# Designing a nanobody for a charged, helical site on a Vibrio protein

How does a small binder grip a surface where nonpolar side chains are interspersed with charges? Covering leucine and isoleucine can release water favorably, but covering a neighboring lysine or glutamate has a cost unless the charge finds a partner. A largely helical site on an Arm DNA-binding domain-containing protein from Vibrio posed this problem for a nanobody. Every structure and outcome described here was computed, and no binding measurements were involved.

Target sequence: MVESKNSKPLTNRAIETLTTKKGVMADVGENRGLRIACGKTGRKTFTYRFRSPENEGKITQIKLGVFPELSLEQARIKLREFNAMRDAGICPKAELDRIEEERRKS

Starting nanobody: QVQLVESGGGLVQPGGSLRLSCAASGFTLDPYSVNWYRQVPGQGLEWVTSIFRSGTAYYADSVKGRFTVSRDNPKSTVSLQMNSLKPEDTGVYYCMALDLIRTLGAHWGQGTQVTVSS

Modelled complex:
Amino acid sequence: MVESKNSKPLTNRAIETLTTKKGVMADVGENRGLRIACGKTGRKTFTYRFRSPENEGKITQIKLGVFPELSLEQARIKLREFNAMRDAGICPKAELDRIEEERRKS
Amino acid sequence: QVQLVESGGGLVQPGGSLRLSCAASGFTLDPYSVNWYRQVPGQGLEWVTSIFRSGTAYYADSVKGRFTVSRDNPKSTVSLQMNSLKPEDTGVYYCMALDLIRTLGAHWGQGTQVTVSS
């Protein structure tokens, strides 16, 4: 039995019409892990949801930014950088924490 | 005080080459992905290429094989080598640095004009 595939790539038009009642939308393919949701104030926030390469693959999220200040294309750029980290066995959350710590050492 | 500055634009014949530079002032590019866009007459703003912190680069189909992006993290610069230029490449080229760490923070340059004409 093959489950129906009804996931579609995110589009600017779909994001522009997103409301709180439509729930969370997710991207597909190379952009897997990219999600966007509309809060009560109408604010549309991109997140990156991924399985960490550490601790048995726990599901983790990182906030990417708010649409339209962060465009769909910009969100996809951030996501692809994080996906490259995961492909190398690096947890994106841990890497961000390390970079913040390096800023403090001086 | 934070600035991105593009340079290297100019007038060139079809088939010619130009090398654009994007330099950060007041900050370092190390934690940023860097992206090139162009404003093409009659077409609005078009994504051209991205280079990630790791050095991995992606290109729009219209420029693959002709353009090469590279970064020099010690100098906080990114370069865009443009070869085999066509009239369709005419436009104002902007670099944009996207902060991977912060939820806000795209820095845009003011642009450099590239004109490809006989």
């Amino acid at each position: 039995m093959v489950e129906s595939k009804n996931s579609k790539p995110l589009t600017n038009r779909a994001i522009e019409t997103l409301t709180t009642k439509k729930g969370v939308m997710a991207d597909v393919g190379e952009n897997r892990g990219l999600r966007i949701a509309c809060g009560k104030t109408g604010r549309k926030t991109f997140t990156y949801r991924f399985r960490s390469p550490e601790n048995e693959g726990k599901i983790t999220q990182i906030k990417l930014g708010v649409f339209p200040e962060l465009s769909l294309e910009q969100a996809r750029i951030k996501l692809r950088e994080f996906n490259a980290m995961r492909d190398a066995g690096i947890c994106p959350k841990a890497e961000l924490d390390r970079i913040e710590e390096e800023r403090r050492k001086s | 005080q934070v600035q991105l500055v593009e340079s290297g634009g100019g007038l060139v014949q079809p088939g010619g080459s130009l090398r654009l530079s994007c330099a950060a002032s007041g900050f370092t590019l190390d934690p940023y992905s860097v992206n090139w866009y162009r404003q093409v007459p009659g077409q609005g703003l078009e994504w051209v290429t991205s280079i990630f912190r790791s050095g991995t680069a992606y290109y729009a189909d219209s420029v693959k094989g002709r353009f090469t992006v590279s970064r020099d993290n010690p100098k906080s610069t990114v370069s865009l080598q443009m070869n085999s230029l066509k009239p369709e490449d005419t436009g104002v080229y902007y670099c944009m640095a996207l902060d991977l760490i912060r939820t806000l923070g795209a820095h845009w340059g003011q642009g450099t004009q590239v004109t490809v004409s006989s």

Residues are numbered sequentially along each chain, without an antibody numbering scheme. In the starting model, the binder's CDR3 loop lay across the target helix carrying Ile77, Lys78 and Phe82, while CDR2 reached Arg80, Glu81 and Glu95. A script chose the edits, all of them in the binder. Each mutant was made from and compared with the template, meaning the best design up to that point.

## 1. Leu98Tyr/Leu100Trp

The paired CDR3 edits Leu98Tyr/Leu100Trp were predicted to impair binding. In the template, Leu98 rested against the target's Ile77 and Lys78, and Leu100 against its Glu81 and Phe82. The mutant could not be placed reliably on the target. Two aromatic rings may have been too bulky, though this pair alone could not show which edit was responsible.

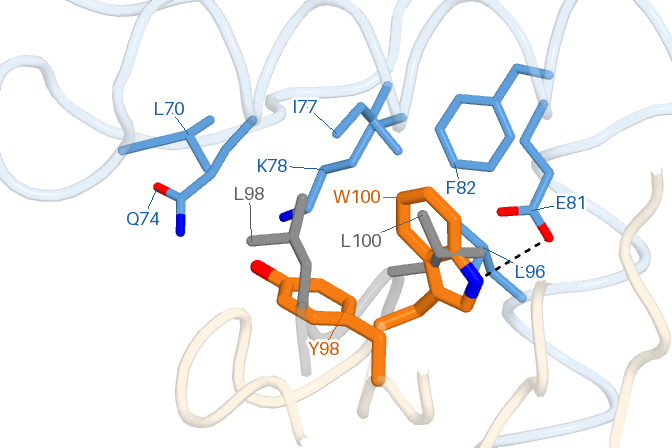
Leu98Tyr/Leu100Trp near target Ile77, Lys78, Glu81 and Phe82, with old side chains in gray, new ones in orange and target residues in blue. Here and below, any dashes link polar atoms that lie close in one sampled model; the description keeps to bonds found in a majority of the models.

## 2. Thr103Asp

Thr103Asp, also in CDR3, ranked about the same as the template and was not kept. Threonine had packed against Lys63 and Leu64 on a target strand. Aspartate instead formed a salt bridge with Lys63 and touched Gly65. The ion pair may have done no more than repay the lost Leu64 contact and the cost of stripping water from the charges.

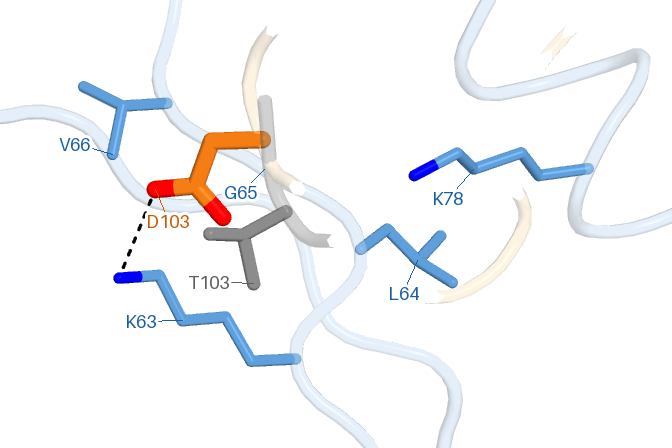
Thr103Asp beside target Lys63, Leu64 and Gly65.

## 3. Asn35Phe

Replacing Asn35 of CDR1 with phenylalanine was expected to reduce affinity. The asparagine only grazed the target's Ile77, and a ring might seem a natural way to cover that nonpolar side chain. Yet no dependable binding pose emerged, perhaps because there was too little room for it.

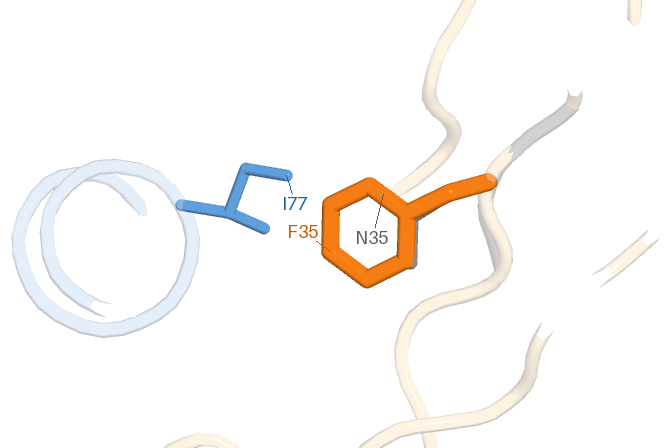
Asn35Phe, laid onto the earlier design's pose, with target Ile77.

## 4. Leu98Asp

Leu98Asp ranked worse. Leucine had covered the target's Ile77 and Lys78, and although aspartate could in principle pair with the lysine, the model failed to settle on a convincing complex. A short, charged side chain was probably a poor substitute for that nonpolar cover.

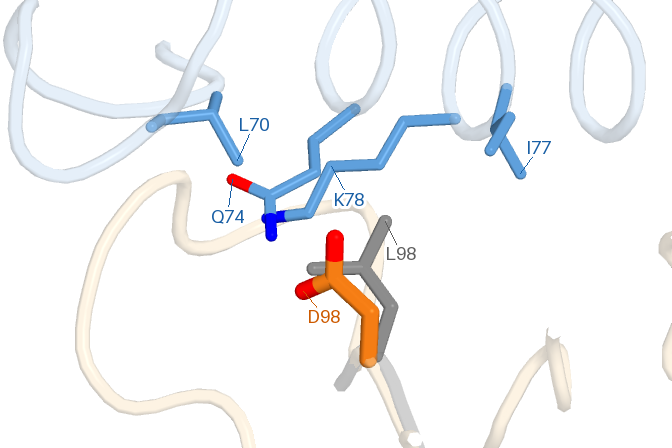
Leu98Asp, laid onto the earlier design's pose, near target Gln74, Ile77 and Lys78.

## 5. Ser54Arg/Arg102Gly

Together, Ser54Arg in CDR2 and Arg102Gly in CDR3 were predicted to be tolerated, with no real gain, so the template stayed. Ser54 had lacked a stable partner, whereas the arginine packed against the target's Ile90 and formed a salt bridge with its Glu95. Gly102 retained the backbone hydrogen bond that Arg102 had made to target Lys78. The edits may each have been neutral, or their effects may have cancelled.

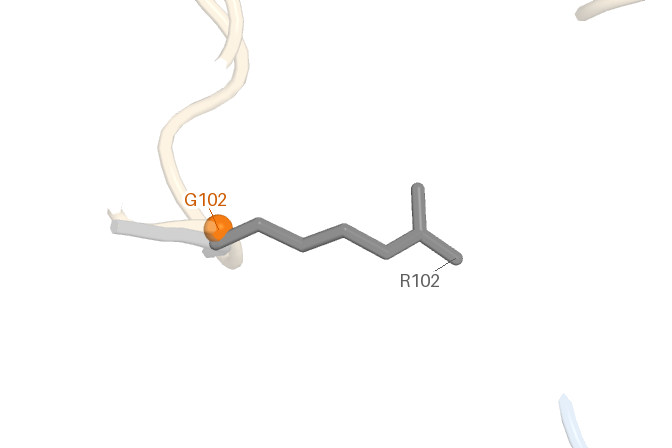
Arg102Gly, with no target residue close enough to be drawn.

## 6. Leu98Arg

Leu98Arg was predicted to be damaging. The leucine's fit against target Ile77 and Lys78 gave way to an uncertain pose. Arginine would bring a positive charge close to the lysine, but since aspartate had also ranked worse, losing a compact nonpolar side chain was the simpler explanation.

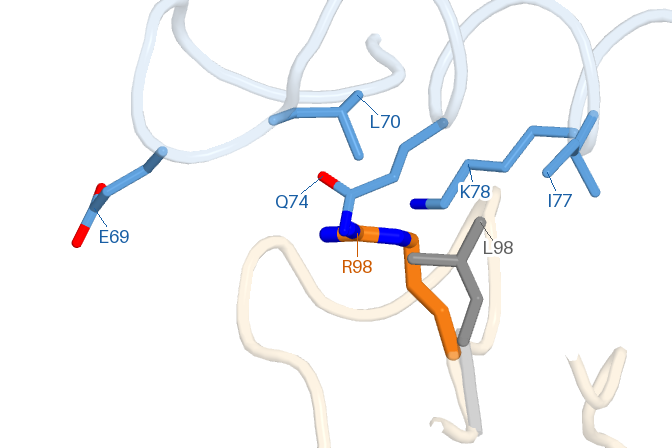
Leu98Arg, laid onto the earlier design's pose, near target Glu69, Ile77 and Lys78.

## 7. Leu98Tyr

On its own, Leu98Tyr was expected to reduce affinity. Where leucine had sat against the target's Ile77 and Lys78, tyrosine yielded no trustworthy arrangement. This edit was therefore harmful even without the tryptophan of mutant 1. Tyrosine offers plenty of nonpolar surface, so size and shape seemed to matter here too.

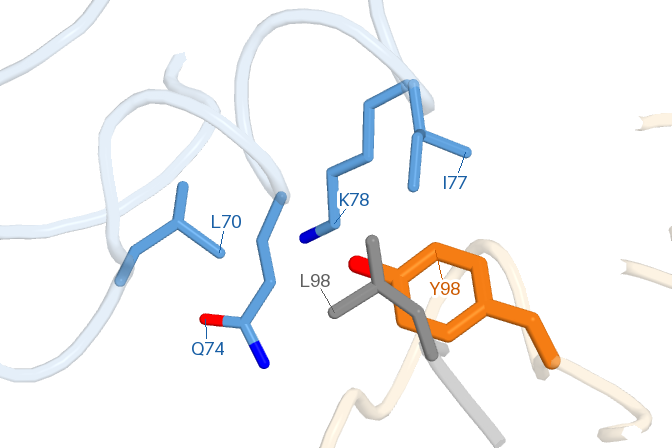
Leu98Tyr near target Leu70, Gln74, Ile77 and Lys78.

## 8. Leu104Tyr

Leu104Tyr, in CDR3, was predicted to improve binding, and this mutant became the template. Both side chains only brushed the target's Glu69, so the local contacts did not explain the gain. Elsewhere, the binder's Ser33 acquired a hydrogen bond to target Glu81, which suggested that the tyrosine may have influenced how the nanobody sat.

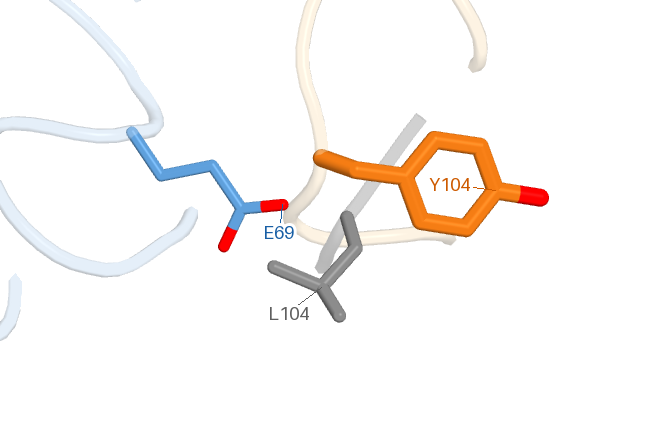
Leu104Tyr with target Glu69.

## 9. Arg53Lys

The CDR2 edit Arg53Lys ranked worse. In the current template, arginine formed salt bridges with the target's Glu95 and Glu102 and lay against its Ile99. Lysine kept only the Glu102 bridge, and the pose shifted. Binder Phe52 traded target Ala84 for Met85, and binder Ser50 gained a hydrogen bond to target Glu81. Positive charge alone was apparently insufficient, perhaps because arginine's longer reach and broad guanidinium group engaged Glu95 more easily.

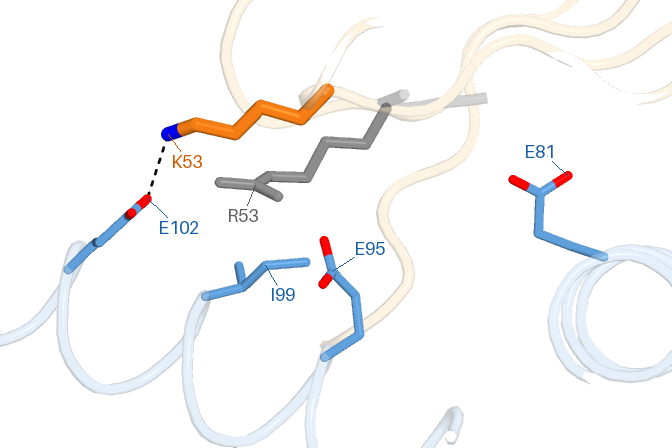
Arg53Lys among target Glu81, Glu95, Ile99 and Glu102.

## 10. Asn35Tyr/Leu100Gln

Combining Asn35Tyr with Leu100Gln was predicted to impair binding severely. The template's Asn35 packed against target Ile77 and its Leu100 against target Glu81 and Phe82, but the mutant had no reliable pose. A ring at position 35 had already fared poorly, and glutamine put a polar amide where leucine had met an aromatic partner. Either edit, or both, could have caused the loss.

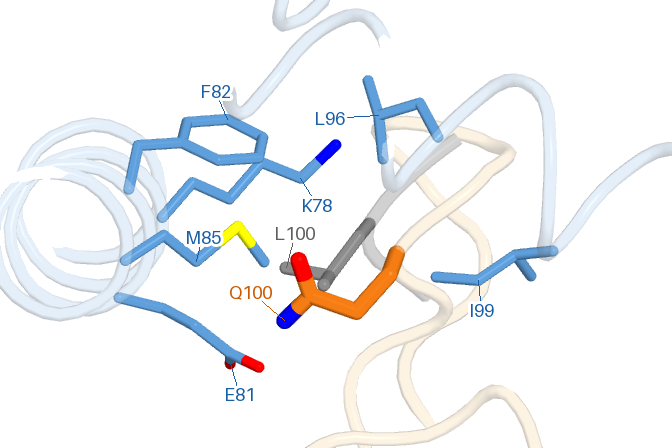
Leu100Gln, laid onto the earlier design's pose, near target Glu81, Phe82, Met85 and Leu96.

## 11. Leu100Glu

Leu100Glu ranked far worse. With the leucine gone from target Glu81 and Phe82, no credible complex was found. Glutamate would place a negative charge beside Glu81 and among the target's nonpolar Phe82, Met85 and Leu96. Repulsion and the cost of burying a carboxylate were both plausible causes.

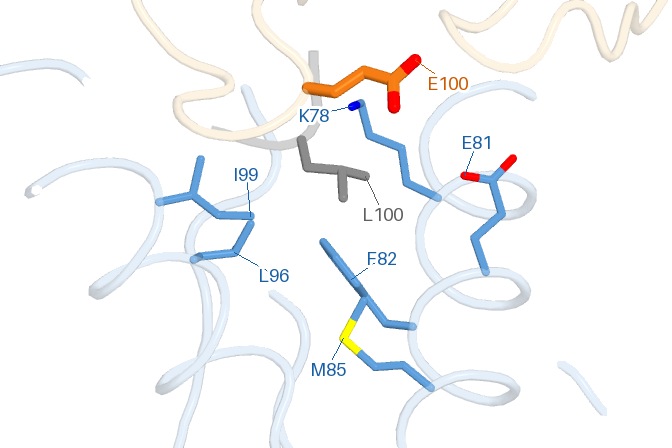
Leu100Glu near target Glu81, Phe82, Met85 and Leu96.

## 12. Pro31Tyr/Arg102Pro

Pro31Tyr in CDR1, together with Arg102Pro in CDR3, was expected to enhance affinity, and both edits were carried forward. Pro31 had made only glancing contact with the target's Ile99 and Arg103, while tyrosine packed against both and against its Glu102. Binder Arg102 had hydrogen-bonded through its backbone to target Lys78, but had also sat near the like charge of target Arg103. Proline gave up that bond, removed the charge and leaned on the target's Lys63 and Leu64.

Elsewhere, binder Asp30 moved away from the like-charged target Glu102, and the Ser33 hydrogen bond disappeared. Better packing and less repulsion could both have helped, but the credit could not be divided between the edits.

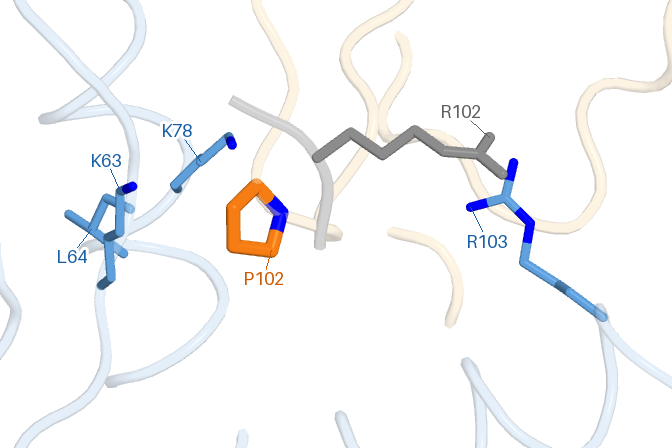
Arg102Pro near target Lys63, Leu64, Lys78 and Arg103.

## 13. Leu98Pro

Leu98Pro was predicted to be highly damaging. By now the leucine lay against target Gln74 as well as Ile77 and Lys78, and the proline mutant could not be positioned with any certainty. Proline lacks leucine's reach and restricts the backbone, so it may have both removed packing and distorted CDR3.

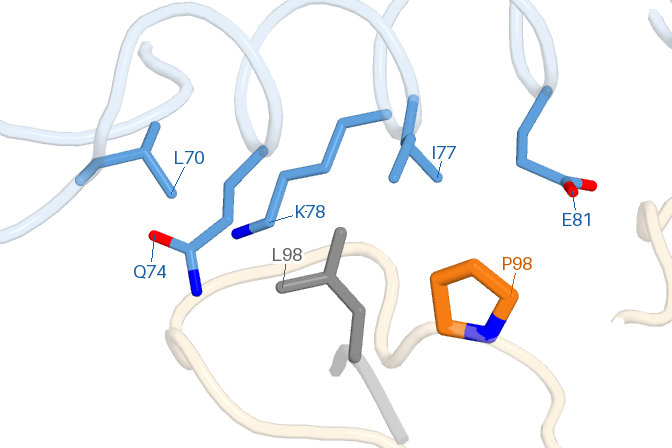
Leu98Pro near target Gln74, Ile77 and Lys78.

## 14. Tyr31Arg

Tyr31Arg was expected to reduce affinity. Tyrosine had fitted against the target's Ile99, Glu102 and Arg103. Arginine lost Ile99 and only skimmed the other two, forming no salt bridge with the glutamate. The nearby positive charge of target Arg103 may have discouraged it from settling.

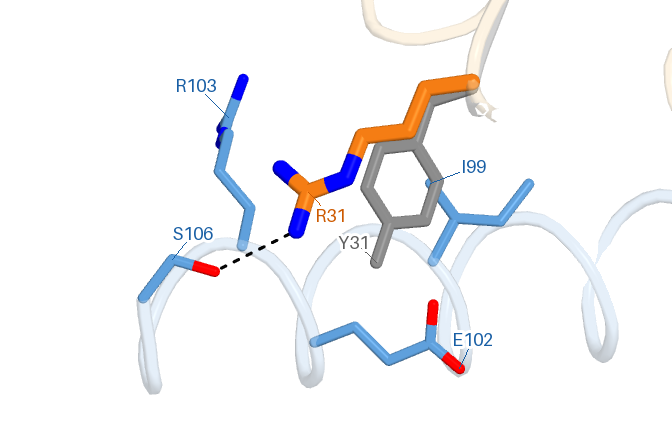
Tyr31Arg near target Ile99, Glu102 and Arg103.

## 15. Tyr31Asn

Tyr31Asn was predicted to be tolerated, ranking about level with the template, which kept its tyrosine. Asparagine held on to target Ile99 but not Glu102 or Arg103, and binder Arg53 lost its own contact with Ile99. An aromatic ring thus seemed dispensable at position 31. A neutral side chain that reached Ile99 may have been enough, which would also fit the arginine result.

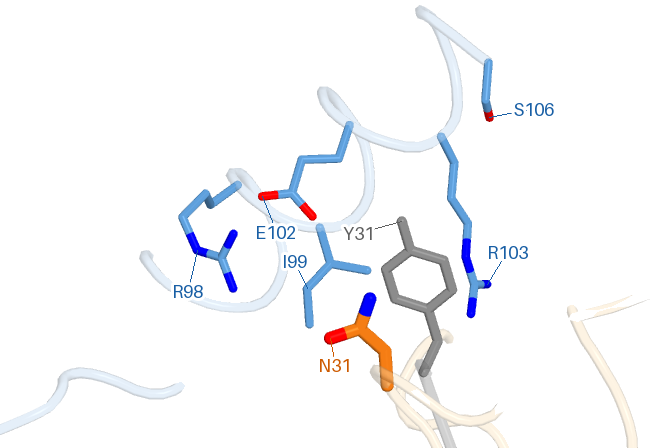
Tyr31Asn near target Ile99, Glu102 and Arg103.

## 16. Gly105Pro

The CDR3 edit Gly105Pro was predicted to be advantageous and entered the template. Glycine had scarcely touched the target's Glu69, and proline had no lasting target contact at all. However, binder Leu100 gained packing against target Lys78 and Leu96. Replacing a flexible residue with a constrained one may have held the loop in a shape that seated this leucine better.

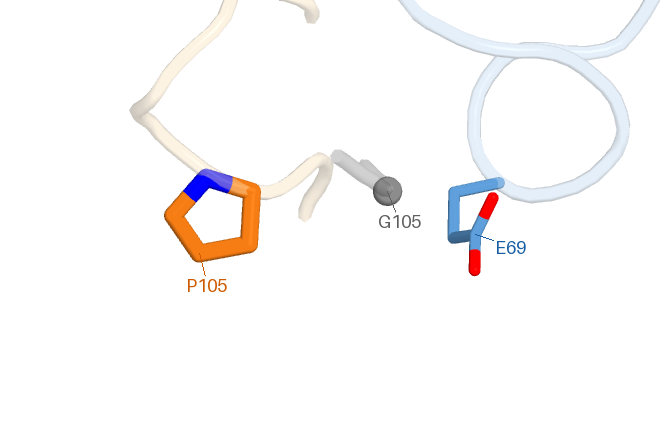
Gly105Pro with target Glu69.

## 17. Arg53Ile

Arg53Ile ranked worse. Isoleucine preserved the backbone hydrogen bond to target Glu81 and packed against that residue, but lost the Glu95 salt bridge and the Ile99 contact. Removing a like charge from beside target Arg98 did not compensate, nor did a new hydrogen bond from binder Tyr31 to target Glu102. The lysine mutant had also lost Glu95, which pointed to that salt bridge as arginine's main contribution.

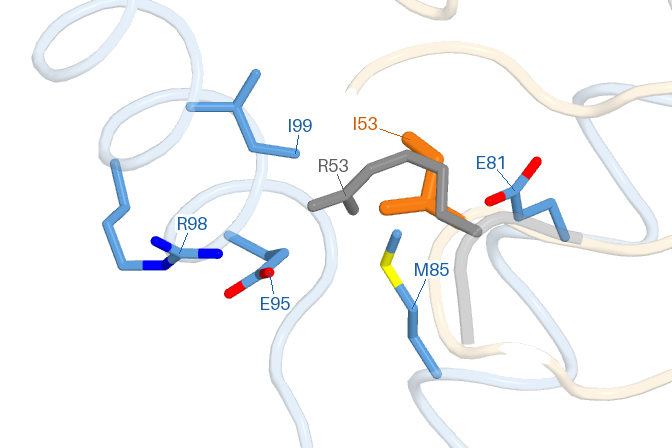
Arg53Ile near target Glu81, Glu95, Arg98 and Ile99.

## 18. Phe52Asn

Phe52Asn, in CDR2, was expected to reduce affinity sharply. The ring had lain against the target's Arg80 and Glu81, whose long side chains offer nonpolar surface below their charged tips. Asparagine made only faint contact with Glu81. The binder also lost packing from Asn35 to target Ile77 and from Tyr37 to target Glu73. New contacts, including a hydrogen bond from binder Tyr32 to target Arg103, did not make up for this, suggesting that the ring helped seat the wider interface.

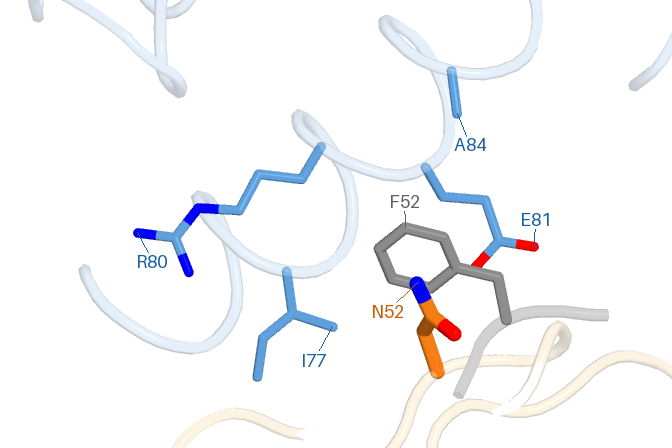
Phe52Asn near target Ile77, Arg80, Glu81 and Ala84.

## 19. Phe52Tyr

Phe52Tyr ranked far worse. Tyrosine retained the packing on target Arg80 and Glu81, and added both packing on Ile77 and a hydrogen bond to its backbone. Binder Tyr31 lost its contact with target Glu102, but the contacts did not account for so large a drop. One possibility was that the hydroxyl was costly to accommodate against the helix, despite finding a partner.

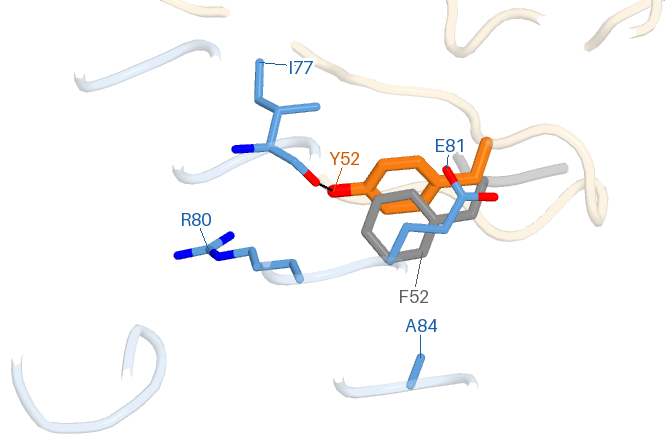
Phe52Tyr near target Ile77, Arg80, Glu81 and Ala84.

## The resulting design

The best design was mutant 16, carrying Pro31Tyr/Arg102Pro/Leu104Tyr/Gly105Pro. It ranked far better than the starting nanobody, although its predicted interface was only moderately confident.

Final nanobody: QVQLVESGGGLVQPGGSLRLSCAASGFTLDYYSVNWYRQVPGQGLEWVTSIFRSGTAYYADSVKGRFTVSRDNPKSTVSLQMNSLKPEDTGVYYCMALDLIPTYPAHWGQGTQVTVSS

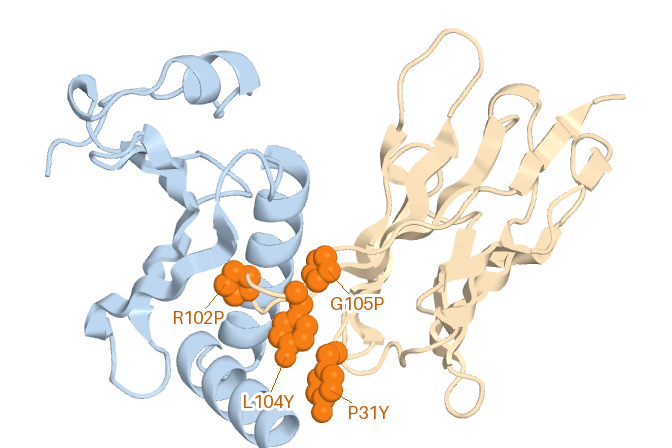
The whole final complex, with the target in pale blue, the binder in pale orange and side chains that differ from the start as orange spheres.

## What the predictions favor at this site

The predictions favored medium-sized, nonpolar side chains against the target's central helix. Binder Leu98 covered target Gln74, Ile77 and Lys78, while binder Leu100 met Lys78, Glu81, Phe82 and Leu96. Between the leucines, Asp99 made a backbone hydrogen bond to target Lys78 and a salt bridge with target Arg103, though it was never varied. In CDR2, the preferred residues were Phe52 against the target's Arg80 and Glu81, and Arg53 reaching its Glu95.

Around that core, the models favored a neutral residue at binder position 31 touching target Ile99, and proline at 102, which arrived with Tyr31, against target Leu64. Tyr104, which ended up against target Arg103, and Pro105 each improved predicted binding, possibly by shaping CDR3.

The predictions argued against charge, tyrosine or proline at binder position 98, glutamate at 100, a bulky ring at 35 and arginine at 31. They also disfavored the seemingly conservative swaps Phe52Tyr and Arg53Lys. Extra salt bridges at the edge brought no predicted gain, so the better prospect was to preserve the nonpolar core and its neighboring arginine while adjusting the loops around them.